The target was an MmcQ/YjbR family DNA-binding protein from Microbacteriaceae.

Target sequence: MDDGVVERFLEGLAGAGAGFPFGEGTRVWKVGGKVFALETERFGRPVVSVKALPENVVHVVAGVDGIAPGYHLNKKHWVTVDAGGIVEPGLVLELIEESHAIVVASLPRRLRLTLDGTATGSLNGDR

Starting nanobody, numbered sequentially along the chain: EVQLVESGGGVVQPGGSLRLSCAASGFTFIIYNGYWYRQAAGIERELIASIDIDGDTNYVDSVKGRFTISRDNSENTMYLQMNSLRAEDTGLYYCAALIEGRETHDLGIYWGQGTLVTVSS

Folding the sequences together gives this model.
């Protein structure tokens, strides 16, 4: 999958911001001050680590080639996903979106309300 | 809320040693990965050493063999032992960590305030 597709998707998530707090080798995505995705390279391949519900971690690691328990992360709550073509692109984006949703749900209400304002830039005329 | 508190910086002669400490406050947190950075005047902050939850370490070449990063998970503390210090090691030293809440499993990036190391003849 094109690396630009994943980055553009991440940039579009409400309140998402990125930086390189550990150097250029790892891009870290945060919402509300909490990490929801880490982009890096392993063995020459792009990977993204994301948070998932523990039941889903078990299911996707067992069922999907290219998904492993979170590299250097809590393996009950994080997975590392090949973003270089092994994992179906739609699934990669779905896992990223779910991680963002999990982390947003854990934020204080005031921060969630700020994100709702950010996310409400939809079409004029919504009722 | 977690805070990282550095200590151990100071003034030392070339060839000397210092031991930096970085302690995470709070009872509901786990340091997953720890890092030491340094920043010399006019230069961007540089990662110099890292350690993961399993104790695996990495170093930049300029400090390898002279600096040792370590951790004490029971105290939520990590250390940087700096031996054979040189003038070019002068700078602000920052610890950073990936820290996870024990119950929420929120993962955050935290930085200390920095501790100054001056190596001067």
């Amino acid at each position: 999958m094109d690396d630009g597709v994943v980055e553009r998707f991440l940039e579009g998530l409400a309140g998402a911001g990125a930086g390189f707090p550990f150097g250029e080798g790892t891009r870290v995505w945060k919402v509300g001050g909490k990490v929801f995705a880490l982009e890096t390279e392993r063995f020459g391949r792009p990977v993204v680590s994301v948070k998932a519900l523990p039941e889903n971690v078990v299911h996707v690691v067992a069922g999907v080639d290219g998904i492993a328990p979170g590299y250097h992360l809590n393996k009950k709550h994080w997975v590392t996903v090949d973003a270089g073509g092994i994992v179906e692109p739609g699934l990669v984006l779905e896992l990223i979106e779910e991680s963002h949703a999990i982390v947003v749900a854990s934020l204080p209400r005031r921060l969630r309300l700020t994100l709702d304002g950010t996310a409400t830039g939809s079409l004029n005329g919504d009722r | 809320e977690v805070q990282l508190v550095e200590s151990g910086g100071g003034v030392v002669q070339p060839g000397g040693s210092l031991r930096l400490s970085c302690a995470a406050s709070g009872f509901t947190f786990i340091i997953y990965n720890g890092y030491w950075y340094r920043q010399a005047a006019g230069i961007e902050r540089e990662l110099i050493a890292s350690i993961d939850i399993d104790g695996d370490t990495n170093y930049v070449d300029s400090v390898k063999g002279r600096f040792t990063i370590s951790r004490d998970n029971s105290e939520n503390t990590m250390y940087l032992q700096m031996n054979s210090l040189r003038a070019e090691d002068t700078g602000l030293y920052y610890c950073a960590a990936l820290i996870e809440g024990r119950e929420t499993h929120d993962l955050g990036i935290y930085w200390g305030q920095g501790t100054l190391v001056t190596v001067s003849s």

Every structure and binding outcome described here came from computational prediction, not measurement.

The first candidate made four binder replacements: Y to M at position 35, D to S at 52, E to Y at 100 and L to F at 107. Originally, Y35 rested on target F22, D52 and E100 hydrogen-bonded to target H72 and N74 respectively, and L107 lay against target V35 and W78. Computed binding went down. F107 reached target L73 but lost the backbone hydrogen bond to target V35, and S52 had no stable partner. The larger ring may have displaced CDR3, though its effect was not isolated.

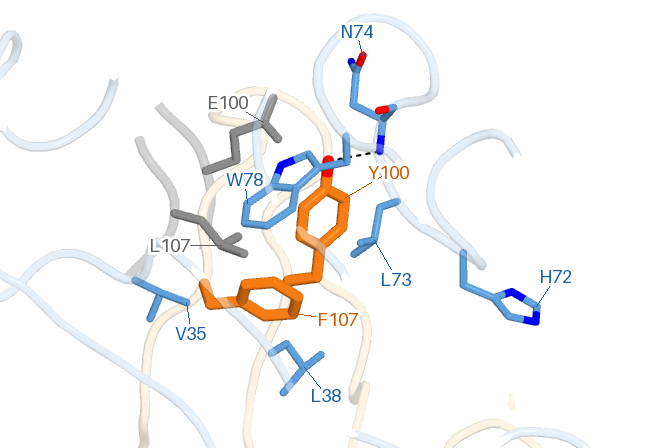
Binder L to F at 107 and E to Y at 100, with old side chains gray, new ones orange and target residues, including V35, N74 and W78, blue. Throughout, dashed lines are the polar contacts of just the one model drawn; the discussion ignores those that don't recur across predictions.

Next came L to G at position 98, where the CDR3 leucine touched target F22. This was predicted to destabilize the complex severely. No reliable binding arrangement emerged, probably because glycine removed hydrophobic cover from the ring and loosened the loop.

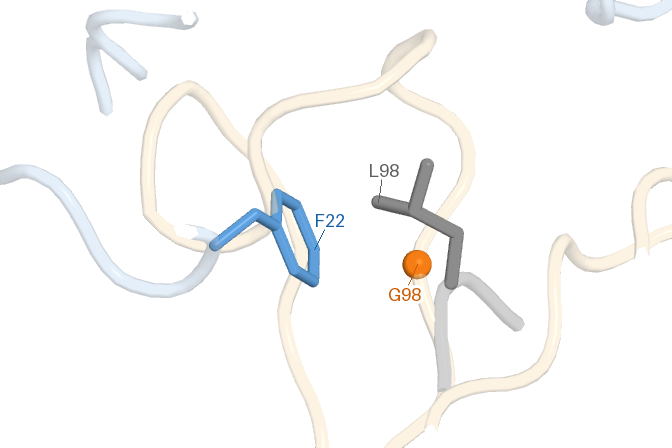
Binder L to G at 98, overlaid on the earlier pose beside target F22.

E to Q at position 100 altered the CDR3 residue bonded to target N74. Computed binding fell sharply, and the nanobody could not be placed with confidence. Glutamine has a similar size and can still hydrogen-bond, so the negative charge probably mattered at this lysine-rich site.

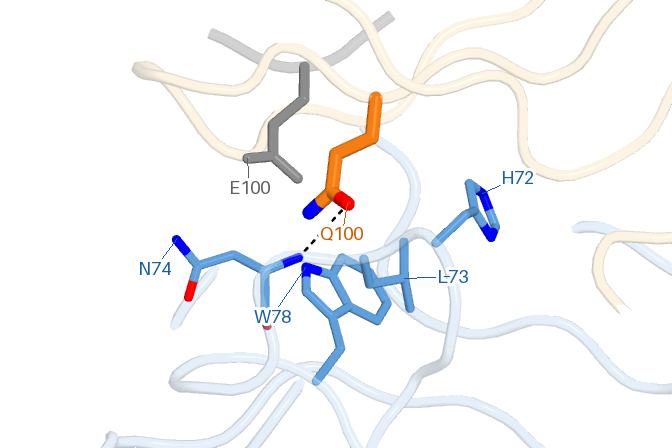
Binder E to Q at 100, near target L73 and N74.

Binder D106 touched target K34, formed a salt bridge with target K51 and hydrogen-bonded to target S106. With D to K at position 106, computed binding dropped steeply. No dependable pose remained, plausibly because the two target lysines repelled the new positive charge.

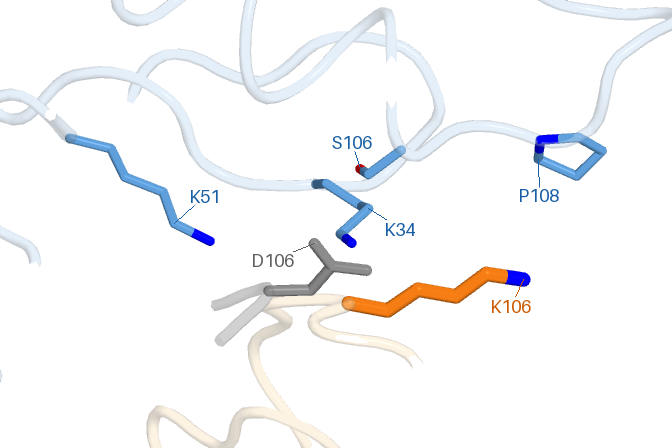
Binder D to K at 106, with target K34, K51 and S106.

Another candidate combined D to Q at position 52, E to T at 100 and H to Q at 105, whose original side chains bonded to target H72, N74 and H77 respectively. The set was predicted to destabilize the complex greatly and left the pose uncertain. Losing the charge at 100 may have been enough, but the other replacements could have contributed.

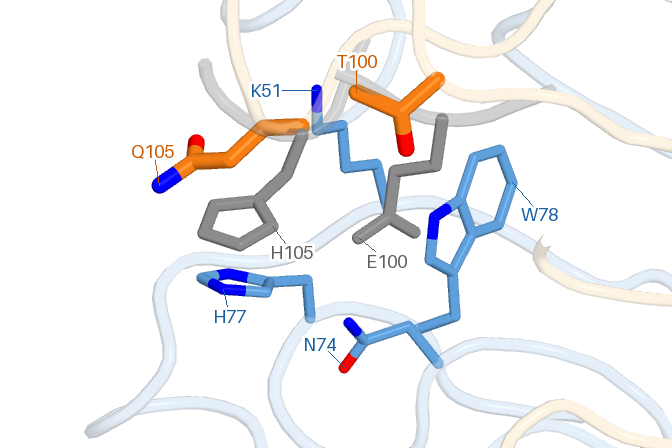
Binder H to Q at 105 and E to T at 100, near target N74 and H77.

N to Q at position 33, a CDR1 site that only grazed target H72, came with E to H at 100 and D to Y at 106, replacing the partners of target N74 and K51. Computed binding went far down, with no trustworthy pose to inspect. Removing two acidic residues from a positively charged neighborhood was a likely cause.

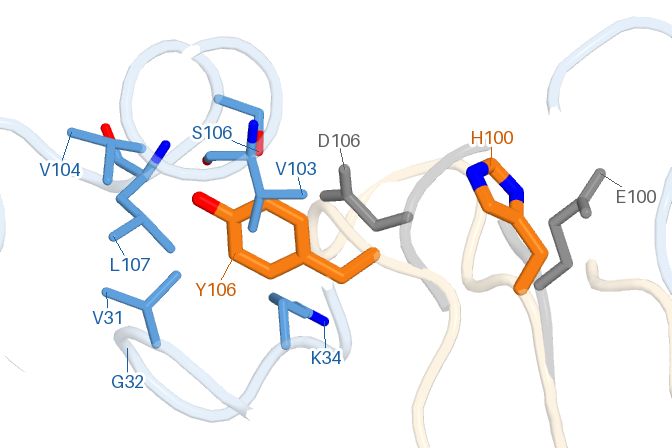
Binder D to Y at 106 and E to H at 100, overlaid on the earlier pose with target K34, V103 and S106.

Still on the starting sequence, Y to I at position 32 replaced a CDR1 ring lying against target L73 and N74. Computed binding was essentially unchanged, and the replacement was not kept. I32 touched only target L73, suggesting that a smaller hydrophobic group sufficed.

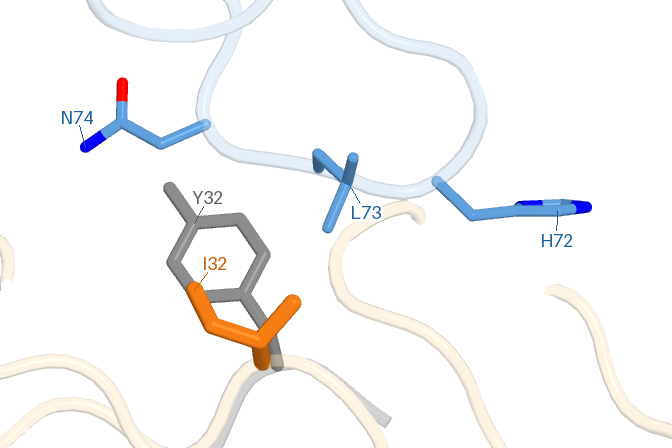
Binder Y to I at 32, beside target L73 and N74.

H to L at position 105 changed a CDR3 residue that hydrogen-bonded to target H77 and, through its backbone, to target K51. It was predicted to stabilize the complex, and this candidate became the parent sequence. Leucine gave up the bond to H77 but still leaned on that ring and kept the backbone bond, while binder D106 gained a salt bridge to target K34. A small adjustment of the loop may have explained the gain.

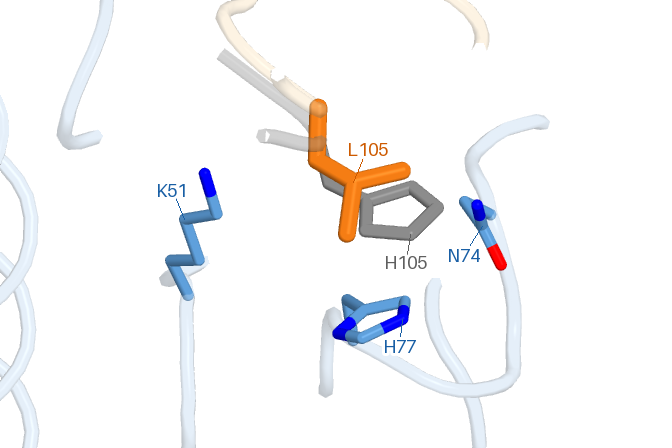
Binder H to L at 105, with target K51 and H77.

D to S at position 52 was then tried alone, at the CDR2 residue bonded to target H72. Computed binding held about level, so the parent sequence stayed. Serine kept that bond and binder D56 added another to the same histidine, but binder D106 lost its bridge to target K34. These shifts may have cancelled out.

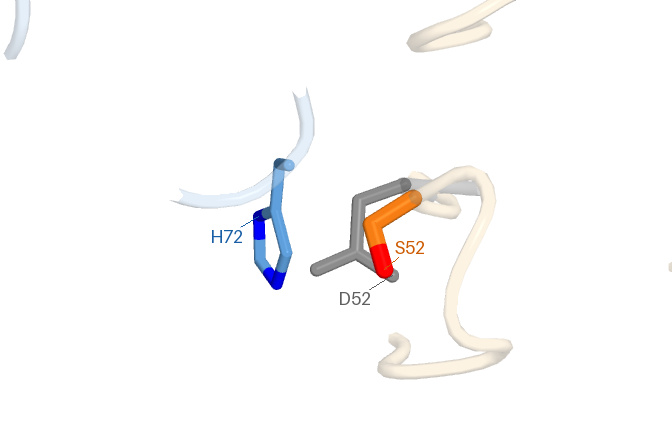
Binder D to S at 52, beside target H72.

The following candidate joined Y to I at position 32 and D to S at 52, both facing the target's H72 to N74 stretch, with G to S at 108, which brushed target V35. Computed binding went up, and all three were carried forward. S108 only skimmed target G33 and K34, but binder N33 and D54 gained hydrogen bonds to the backbone of target H72, and binder I53 met target L73. The smaller residues at 32 and 52 perhaps let these loops settle closer, although neither had helped alone.

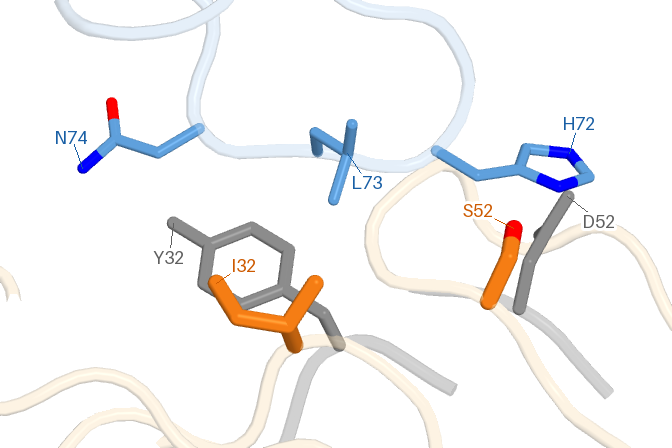
Binder Y to I at 32 and D to S at 52, with target H72, L73 and N74.

In CDR2, D to A at position 54 replaced a residue that bonded to the backbone of target H72 and paired with target K75. A large drop in computed binding followed. Alanine hardly reached H72, and binder N33, I53 and D106 lost contacts too, suggesting that the aspartate had anchored its surroundings.

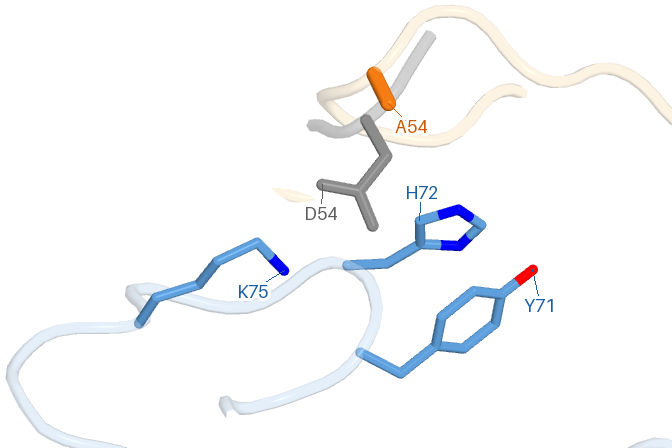
Binder D to A at 54, near target Y71, H72 and K75.

I to T at position 30 and G to D at 101, neither in lasting contact with the target, were combined with L to H at 105 and D to N at 106. Binder L105 had contacted target K51 and H77, and binder D106 target K34 and S106. Together they were predicted to stabilize the complex, giving a new parent sequence. H105 regained its bond to target H77, while N106 lost the salt bridge to target K34 but hydrogen-bonded to target K51 and S106. Binder T104 and S108 gained bonds to target K51 and K34 respectively. This network may have outweighed the lost bridge, though T30 and D101, still without stable contacts, could have helped indirectly.

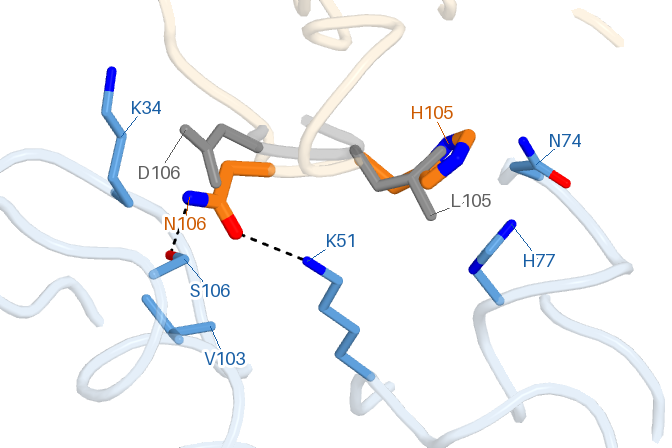
Binder D to N at 106 and L to H at 105, with target K34, K51, H77 and S106.

N to S at position 33, N to E at 106 and I to M at 109 came next. N33 had bonded to the backbone of target H72, N106 to target K51 and S106, and I109 had covered target P21 and F22. Computed binding went down heavily. E106 formed a salt bridge with target K34 but lost K51, S33 disengaged, and M109 lost target P21. Side-chain fit seemed to count for more than an added charge pair.

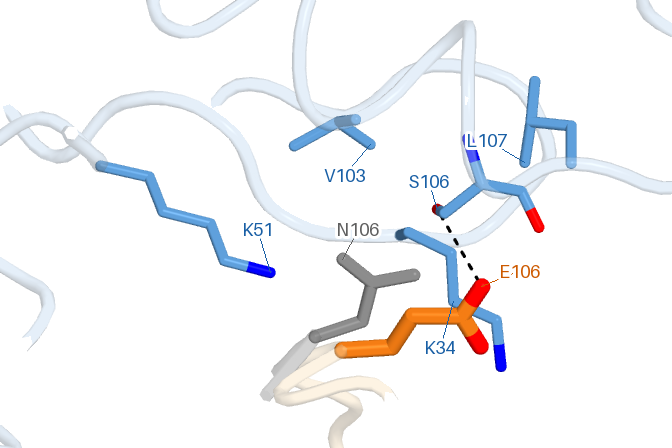
Binder N to E at 106, near target K34, K51 and S106.

A further candidate carried I to R at position 32, Y to V at 35, S to R at 52 and I to F at 53. Y35 had touched target F22, and the others target H72 or L73. The combination was predicted to destabilize the complex. All four still made contact, but binder N33 and D54 lost their bonds to the backbone of target H72, and D54 its bridge to target K75. The bulkier residues may have crowded that loop.

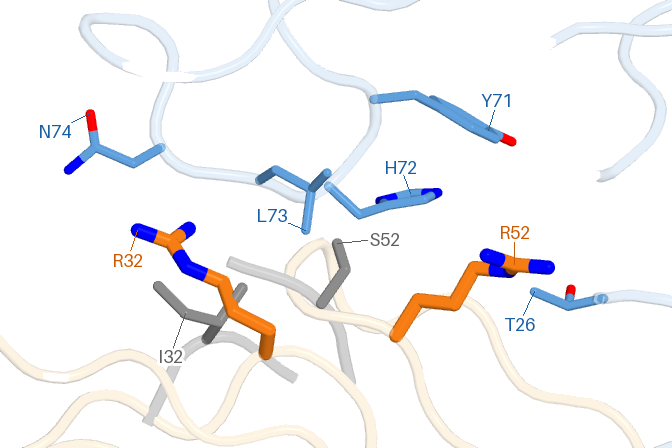
Binder I to R at 32 and S to R at 52, with target H72, L73 and N74.

E to R at position 100 reversed the charge of the residue bonded to target N74. Computed binding declined greatly. Arginine still touched N74 but made no hydrogen bond, again suggesting a preference for an acidic hydrogen-bond acceptor.

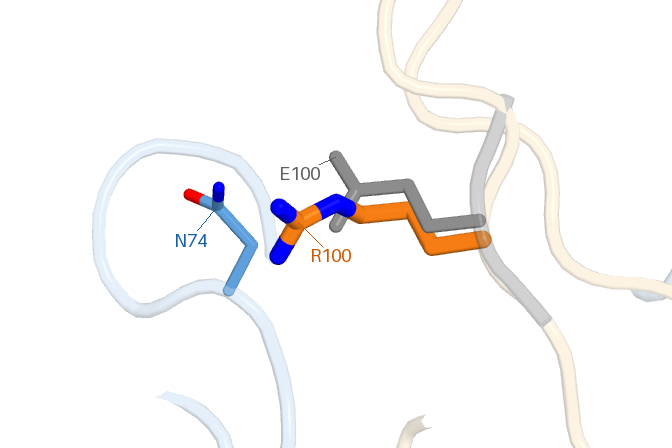
Binder E to R at 100, beside target N74.

N to D at position 33 and D to E at 56 changed two partners of target H72, alongside L to V at 107, which sat on target V35 and W78. This was predicted to destabilize the complex strongly. V107 kept the leucine's contacts and D33 bonded to H72, though no longer to its backbone. Binder E56 and D54 both lost hold of that histidine, so disruption there seemed the likelier cause.

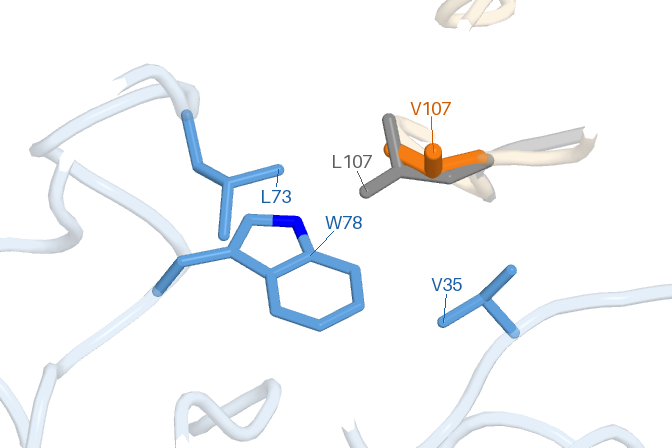
Binder L to V at 107, with target V35, L73 and W78.

The best design overall was the parent sequence that introduced N106, with computed binding far above the start and a confidently predicted interface. It carried T30, I32, S52, D101, N106 and S108, with position 105 back at histidine.

Final sequence: EVQLVESGGGVVQPGGSLRLSCAASGFTFTIINGYWYRQAAGIERELIASISIDGDTNYVDSVKGRFTISRDNSENTMYLQMNSLRAEDTGLYYCAALIEDRETHNLSIYWGQGTLVTVSS

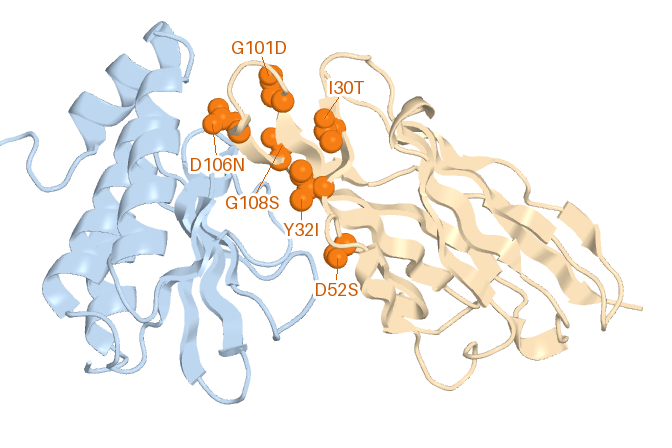
The final complex, with the target pale blue, the binder pale orange and side chains that differ from the start as orange spheres.

The predictions favored a binder whose CDR3 paired with the backbone of target V35 through L107, with that leucine also against target W78 and binder Y35, L98 and I109 covering target F22. Position 106 suited a short polar residue, N or D, near target K34 and K51, while 105 accepted H or L against target H77. Along the target's H72 to K75 loop, single replacements gave the clearest support to acidic binder D54 and E100. The favored combination there also included hydrogen-bonding N33 and D56, hydrophobic I32 and I53, and a small residue at 52.

The predictions disfavored removing the charge at binder position 54 or 100, placing a positive charge at 100 or 106, and stripping the side chain from 98. Bulkier residues around target H72 also fared poorly, though only ever tested in combinations.